Student: What is the target?

Tutor: A bacterial toxin of the RelE/ParE family, from a type II toxin-antitoxin system.

Student: And the site?

Tutor: A mostly helical surface bordered by a strand, where hydrophobic side chains lie among acidic ones.

Student: Here is the target sequence: MSWRVVLRPEVEGDVAEAAGWYEERHKGLGAMFVEEVITVWDELAENPLLNSRRDQAKNVRWRYPKRFPYRIVYEVFDEERVVVVAAVLHATRADRHWRARV

The starting binder is this nanobody: QVQLVESGGGLVQAGGSLRLACIASGRTFSRLSMAWFRQAPGKEREFVAAINSIDGSTYYGESVKGRFTISRDNAKNTVYLQMNRLKPEDTAVYFCAATVFSSEYIIREEGYYFWGQGTQVTVSS

A model of the two together, with the target as the first chain:
Amino acid sequence: MSWRVVLRPEVEGDVAEAAGWYEERHKGLGAMFVEEVITVWDELAENPLLNSRRDQAKNVRWRYPKRFPYRIVYEVFDEERVVVVAAVLHATRADRHWRARV
Amino acid sequence: QVQLVESGGGLVQAGGSLRLACIASGRTFSRLSMAWFRQAPGKEREFVAAINSIDGSTYYGESVKGRFTISRDNAKNTVYLQMNRLKPEDTAVYFCAATVFSSEYIIREEGYYFWGQGTQVTVSS
Repeated sequence: MSWRVVLRPEVEGDVAEAAGWYEERHKGLGAMFVEEVITVWDELAENPLLNSRRDQAKNVRWRYPKRFPYRIVYEVFDEERVVVVAAVLHATRADRHWRARV
Repeated sequence: QVQLVESGGGLVQAGGSLRLACIASGRTFSRLSMAWFRQAPGKEREFVAAINSIDGSTYYGESVKGRFTISRDNAKNTVYLQMNRLKPEDTAVYFCAATVFSSEYIIREEGYYFWGQGTQVTVSS
């Protein structure tokens, strides 16, 4: 069963900043990062509900790419079958940075 | 994995036309903004055209505006570049590129992380 995955506007900047950072360190690493983020988004489209909830009122959850310490934060709207990606931020960033978006 | 394969390049006389195609693999094609870039020998890679993933808006480099048209067919996972009134200056390797971005990044090479191998276009005088 499939969900529609939608990105909040801030997410482009999140991905661009992270990918740029990785690409500056090693040629091709930015592309690897973006590929893993897309893989997570595809997995969310298949089943967003495998992770534990963090905020029941908002139904906020998160996942990580396989090789990168970035948190992909998302909201699940079960009745609409929609997943809204709210943030792609380094896992050590304070929670307030994504909480302001949900 | 996003993989891009270009086709449709070749030799054409000045004034002629070619249609390039870029087939994307992967199930996220509709989320991708797509672009064409080109590189002539000894020159930097140049932006040619882009099509936005969200609203389908198109953008063109000044040297090709009015002559080239970018379009996409989501059912076929394909983006096209129709090139009309070709000039010898259009001779280059043409690269298809893709990104998850839909903003200012789509007209800049640095915004693209998925690239095809390129297809040669040669315009003879």

How do they meet?

Tutor: Mainly through the binder's CDR1 and CDR3 loops. With each chain numbered sequentially, CDR1 lies by the target's Ile38, Asp42 and Glu46, while CDR3 reaches from Glu12 across to Val34 and Glu35. All structures and binding effects here are computed, and none is measured.

Student: Each round makes substitutions in the baseline, the best binder so far. Is Tyr105→Arg predicted to engage the target more strongly?

Tutor: Yes, far more strongly. In CDR3, Tyr105 rests against the target's Ala16. Arginine keeps that contact and adds a salt bridge to Glu12, so complementary charge probably explains the gain. This becomes the baseline.

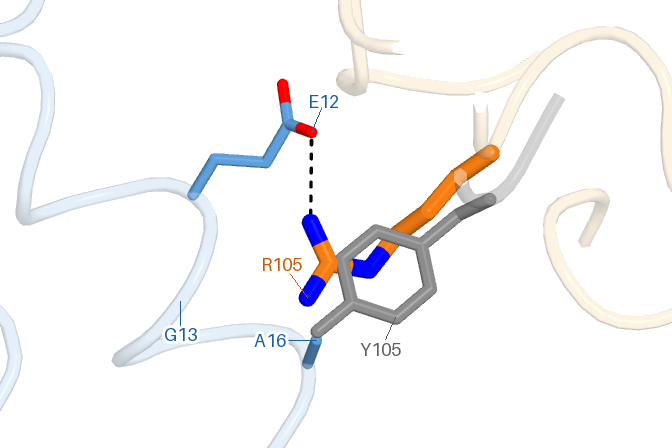
Tyr105→Arg beside Glu12, Gly13 and Ala16, with the old side chain gray, the new one orange and the target's residues blue. In every panel, a dashed line is a polar contact in that particular model; only those that persist from model to model count as bonds in the text.

Student: Can Leu32→Phe + Tyr113→Asp be regarded as beneficial?

Tutor: No, the pair is predicted to be detrimental and is dropped. In CDR1, Phe32 packs against the target's Ile38, which leucine only grazes. In CDR3, Tyr113 covers the target's Ala19, Gly30, Ala31 and Val34, but aspartate retains only Val34. Losing that nonpolar cover may be the cost, though the substitutions are not separated here.

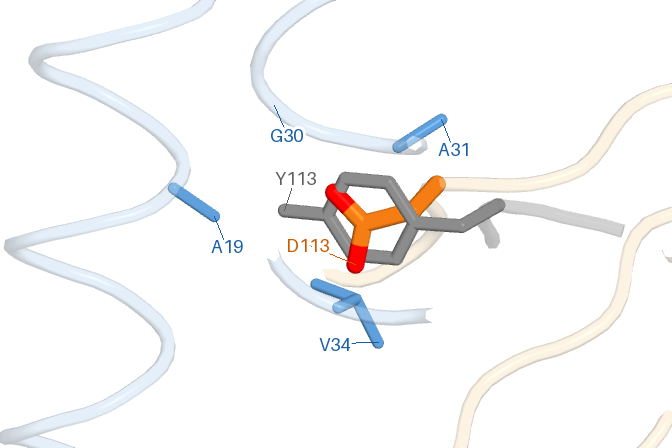
Tyr113→Asp near the target's Ala19, Gly30, Ala31 and Val34.

Student: Is Arg27→Leu + Phe101→Trp + Ser102→Asn + Arg105→Ser bad news for binding?

Tutor: Yes, very bad news in the prediction, so the baseline stays. No reliable pose emerges. The original arginines form salt bridges with the target's Glu46 and Glu12, Phe101 packs against Glu12, Val15 and Ala16, and Ser102's backbone bonds to Glu12. No single change can be blamed.

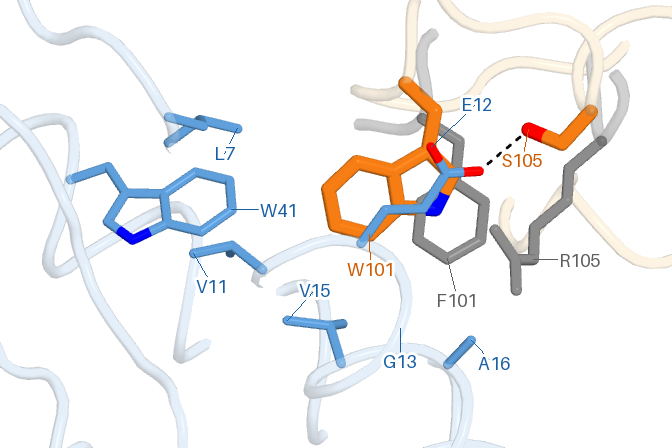
Phe101→Trp and Arg105→Ser near the target's Glu12, Val15 and Ala16.

Student: Does Arg31→Ser + Ser103→Lys show enhanced predicted affinity?

Tutor: No, greatly diminished, and it is discarded. In this baseline, CDR1's Arg31 only brushes the target's Val5, while Ser103 hydrogen-bonds to Glu12 through backbone and side chain. Lysine might disrupt that arrangement, but the variant's placement is too uncertain to tell.

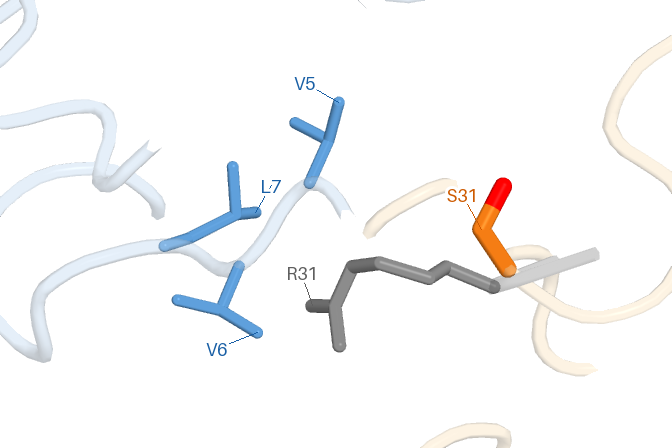
Arg31→Ser beside the target's Val5, Val6 and Leu7.

Student: Does Thr28→Ser + Ser30→Arg impair binding?

Tutor: No, it improves predicted binding and becomes the baseline. Neither original CDR1 residue holds a steady contact in the preceding baseline. Ser28 now hydrogen-bonds to the target's Asp42, and the binder's Arg31 gains packing on Trp41. Arg30 finds no consistent partner, although its charge may suit this acidic area. The credit belongs to the pair.

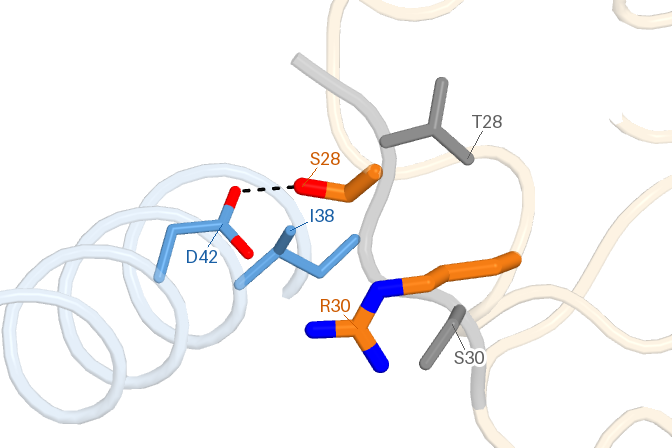
Thr28→Ser and Ser30→Arg near the target's Ile38 and Asp42.

Student: Does Arg31→Trp favour binding or disfavour it?

Tutor: The prediction favours it, and it is kept. Arginine now has a salt bridge to the target's Asp42 and touches Trp41. Tryptophan packs against Val5, Leu7, Ile38 and Trp41 while hydrogen-bonding to Asp42. Its broad ring apparently suits a hydrophobic patch with a polar edge well enough to outweigh the lost salt bridge.

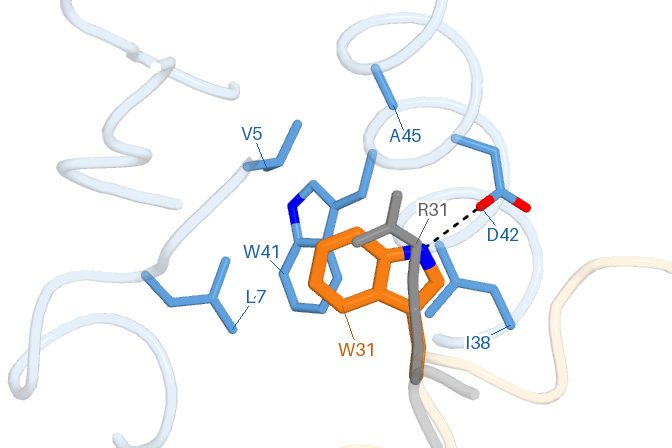
Arg31→Trp among the target's Val5, Leu7, Ile38, Trp41 and Asp42.

Student: Will Ser28→Arg + Ser103→Tyr + Tyr113→Arg + Phe114→Tyr let the binder engage more strongly?

Tutor: No, far less strongly by prediction, and none is retained. The serines hydrogen-bond to the target's Asp42 and Glu12, and the CDR3 aromatics cover the helix around Ala31 and Val34. Crowding or added polarity could hurt, but there is no trustworthy pose to check.

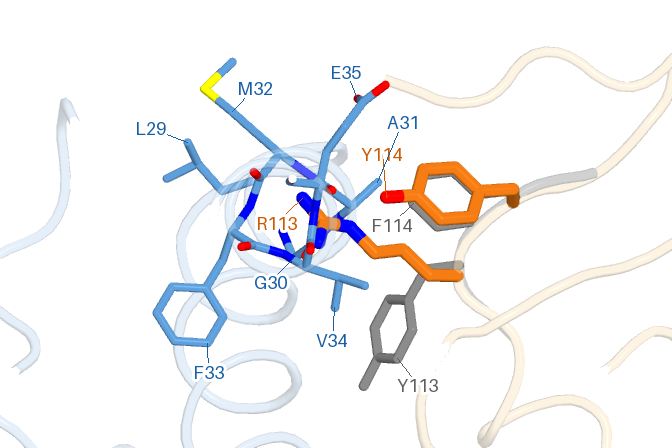
Tyr113→Arg and Phe114→Tyr, laid onto the earlier design's pose, near the target's Gly30, Ala31, Val34 and Glu35.

Student: Is Ser28→Tyr + Arg30→Ser + Trp31→Pro + Val100→Thr beneficial?

Tutor: No, it is computed to be highly detrimental and is dropped. The binder no longer settles into a convincing position. The changes remove Ser28's hydroxyl, the lightly touching Arg30 and Trp31's ring, and make CDR3's Val100 polar where it meets the target's Val34 and Ile38. Their shares cannot be separated.

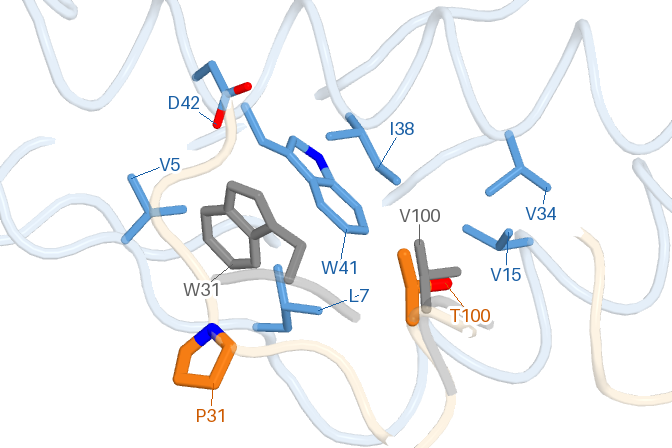
Val100→Thr and Trp31→Pro near the target's Val34, Ile38, Trp41 and Asp42.

Student: Is Trp31→Met + Phe101→Tyr bad news?

Tutor: Yes, predicted binding falls sharply, so the baseline stands. Methionine lacks the ring nitrogen tryptophan can offer the target's Asp42, and tyrosine adds a hydroxyl to a ring lying against Glu12, Val15 and Ala16. Either could matter, as the pose is unresolved.

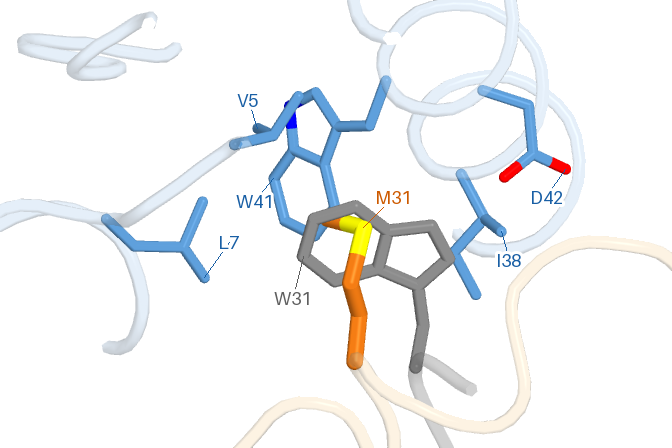
Trp31→Met near the target's Val5, Leu7, Ile38, Trp41 and Asp42.

Student: Does Arg105→Asp enhance affinity?

Tutor: No, predicted affinity is much diminished, and arginine stays. Aspartate loses both the salt bridge to the target's Glu12 and the packing on Ala16. The binder's Ser103 also loses its hydrogen bonds to Glu12, suggesting that like-charge repulsion unsettles the neighbouring loop.

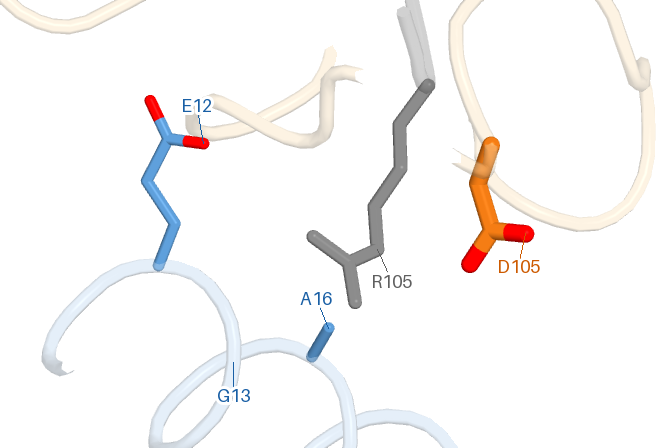
Arg105→Asp beside the target's Glu12, Gly13 and Ala16.

Student: Does Phe114→Ile impair binding?

Tutor: Yes, severely in the model, so it is rejected. Phenylalanine lies against the target's Ala31, Val34 and Glu35, whereas isoleucine only skims Ala31 and Glu35. The binder's Val100 gains contact with Val15, but that does not compensate. Hydrophobicity alone seems insufficient without the ring's reach.

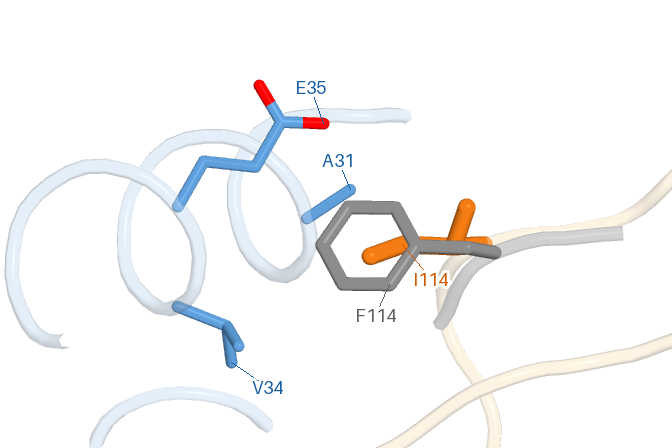
Phe114→Ile beside the target's Ala31, Val34 and Glu35.

Student: Does Arg27→His + Ser53→Trp + Ile107→Leu + Glu110→Ser favour binding or disfavour it?

Tutor: It favours predicted binding, and all four enter the baseline. His27 trades a salt bridge with the target's Glu46 for packing on Glu35 and Ile38. In CDR2, Trp53 reaches Leu7, where serine had no steady contact. Meanwhile the binder's Trp31 leaves Leu7, and Ser28 leaves Ile38. Positions 107 and 110 have no lasting contact before or after. The new packing may help, but no substitution is isolated.

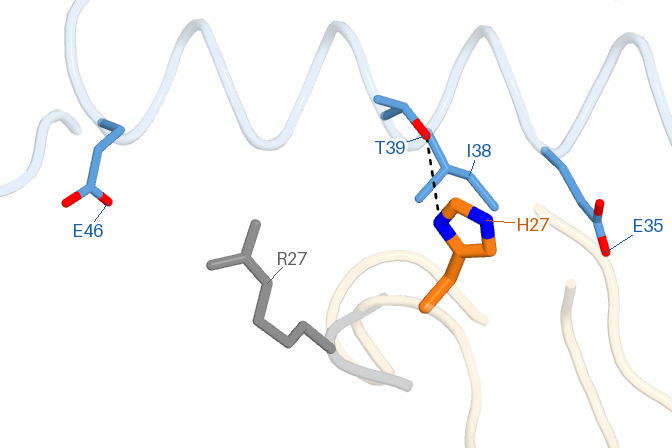
Arg27→His near the target's Glu35, Ile38, Thr39 and Glu46.

Student: Will Leu32→Phe alone make the binder engage more strongly?

Tutor: No, about as strongly in the prediction, so leucine stays. Phenylalanine packs more fully on the target's Ile38, but the binder's Val100 loses that same partner, which may cancel the gain. This also points to Tyr113→Asp as the likelier culprit in the earlier pair.

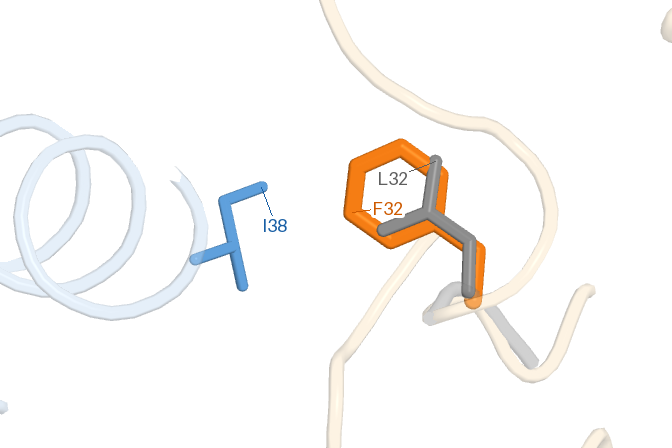
Leu32→Phe beside the target's Ile38.

Student: Can Ser102→Lys be regarded as beneficial?

Tutor: No, it is predicted to be inconsequential and is not kept. Lysine gives up serine's side-chain hydrogen bond to the target's Glu12 and forms no salt bridge, but the backbone bond survives. The binder's Trp31 also regains Leu7. Serine's hydroxyl appears dispensable here.

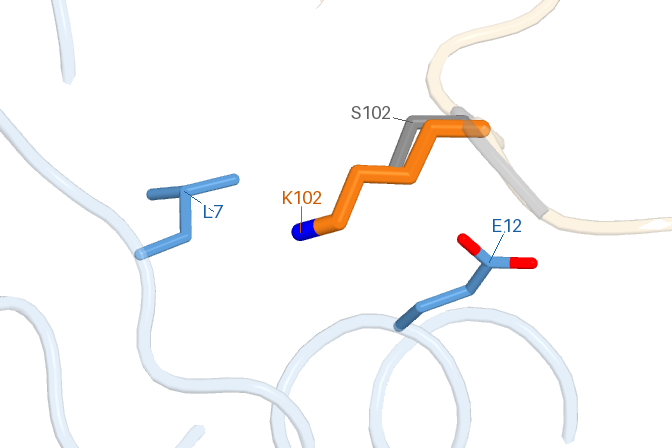
Ser102→Lys near the target's Leu7 and Glu12.

Student: Is Ser28→Gly bad news?

Tutor: Neither good nor bad, as computed, and serine remains. Glycine bonds to the target's Asp42 through its backbone, perhaps standing in for the hydroxyl. Elsewhere, the binder's Gln1 gains a backbone bond to Glu35, while His27 loses its packing and Val100 loses Ile38.

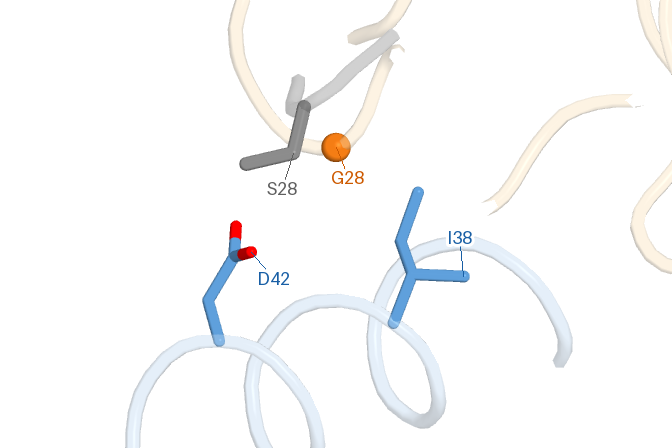
Ser28→Gly near the target's Ile38 and Asp42.

Student: Does Phe101→Val show enhanced affinity over the baseline?

Tutor: No, predicted affinity drops steeply, and phenylalanine stays. Valine still touches the target's Glu12 but loses Val15 and Ala16, and the binder's Tyr113 slips off Gly30. It is probably too short to span this helix face.

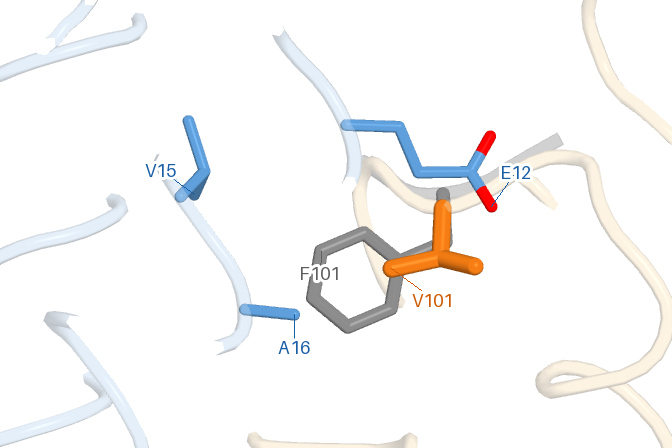
Phe101→Val beside the target's Glu12, Val15 and Ala16.

Student: Does Ser28→Asn + Leu32→Ile + Ser102→Asp + Ser103→Arg impair binding?

Tutor: Yes, modelled binding is badly impaired, and the set is discarded. Asn28 loses the hydrogen bond to the target's Asp42, while Ile32, like leucine, only grazes Ile38. Asp102 and Arg103 keep the backbone bonds to Glu12 but lose the serines' side-chain bonds. Arg103 packs on Pro9 and Glu12, and Asp102 brings negative charge close to Glu12. Repulsion is one plausible contributor.

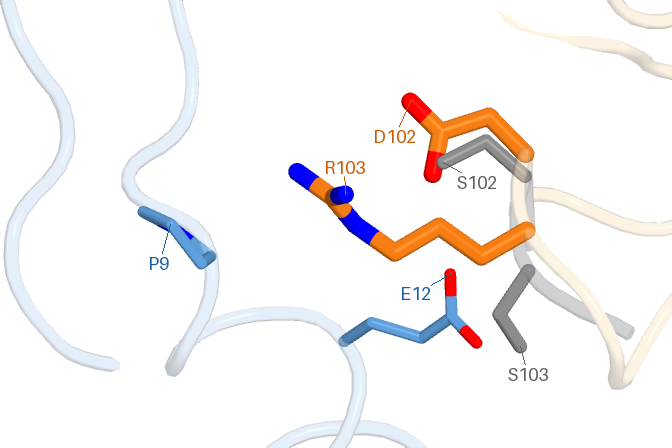
Ser103→Arg and Ser102→Asp near the target's Pro9 and Glu12.

Student: Does Val100→Ile favour binding or disfavour it?

Tutor: Neither, the prediction suggests, so valine remains. Isoleucine keeps the packing on the target's Val34, Ile38 and Trp41 and adds Val15. There seems to be room for it, but the contacts do not explain why it brings no gain.

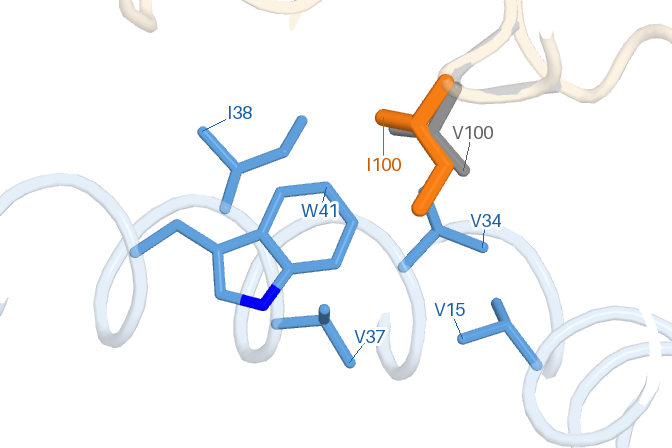
Val100→Ile among the target's Val15, Val34, Ile38 and Trp41.

Student: Will Phe101→Ile let the binder engage more strongly?

Tutor: No, it is predicted to engage far less strongly and is dropped. Like valine, isoleucine keeps only the target's Glu12, losing Val15 and Ala16. The binder's Arg105 also loses its salt bridge and packing, and Tyr113 leaves Gly30. Phenylalanine's ring may help position the surrounding loop.

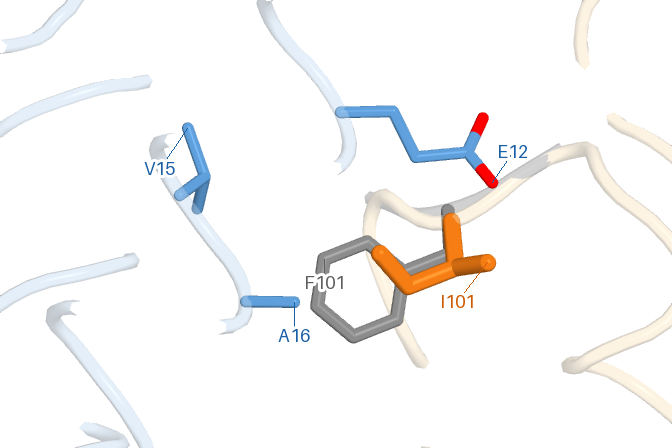
Phe101→Ile beside the target's Glu12, Val15 and Ala16.

Student: Which design is best overall?

Tutor: The one carrying Arg27→His + Thr28→Ser + Ser30→Arg + Arg31→Trp + Ser53→Trp + Tyr105→Arg + Ile107→Leu + Glu110→Ser. It is predicted to bind far better than the start, with a confidently modelled interface.

Its sequence is: QVQLVESGGGLVQAGGSLRLACIASGHSFRWLSMAWFRQAPGKEREFVAAINWIDGSTYYGESVKGRFTISRDNAKNTVYLQMNRLKPEDTAVYFCAATVFSSERILRESGYYFWGQGTQVTVSS

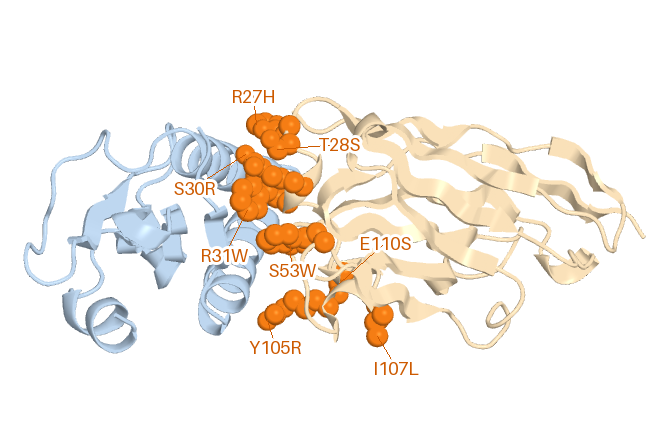
The final complex, with the target pale blue, the binder pale orange and side chains that differ from the start as orange spheres.

Student: What does this target want from a binder?

Tutor: The predictions favour aromatic packing on its nonpolar patches, with hydrogen-bond donors and positive charge at their acidic edges. In CDR3, that means Phe101 against the target's Val15 and Ala16, Phe114 and probably Tyr113 around Ala31 and Val34, and valine or isoleucine at position 100. The target's Glu12 is best met by Arg105 and hydrogen bonds from positions 102 and 103.

In CDR1, they favour Trp31 against the target's Ile38, Trp41 and Asp42, with serine or glycine at position 28. His27 and Trp53 add packing, though their benefit is seen only within a group.

They disfavour aspartate at binder position 105, and possibly at 102 and 113, along with branched aliphatic replacements for Phe101 or Phe114. Extra bulk at positions 32 and 100 is tolerated but brings no predicted gain.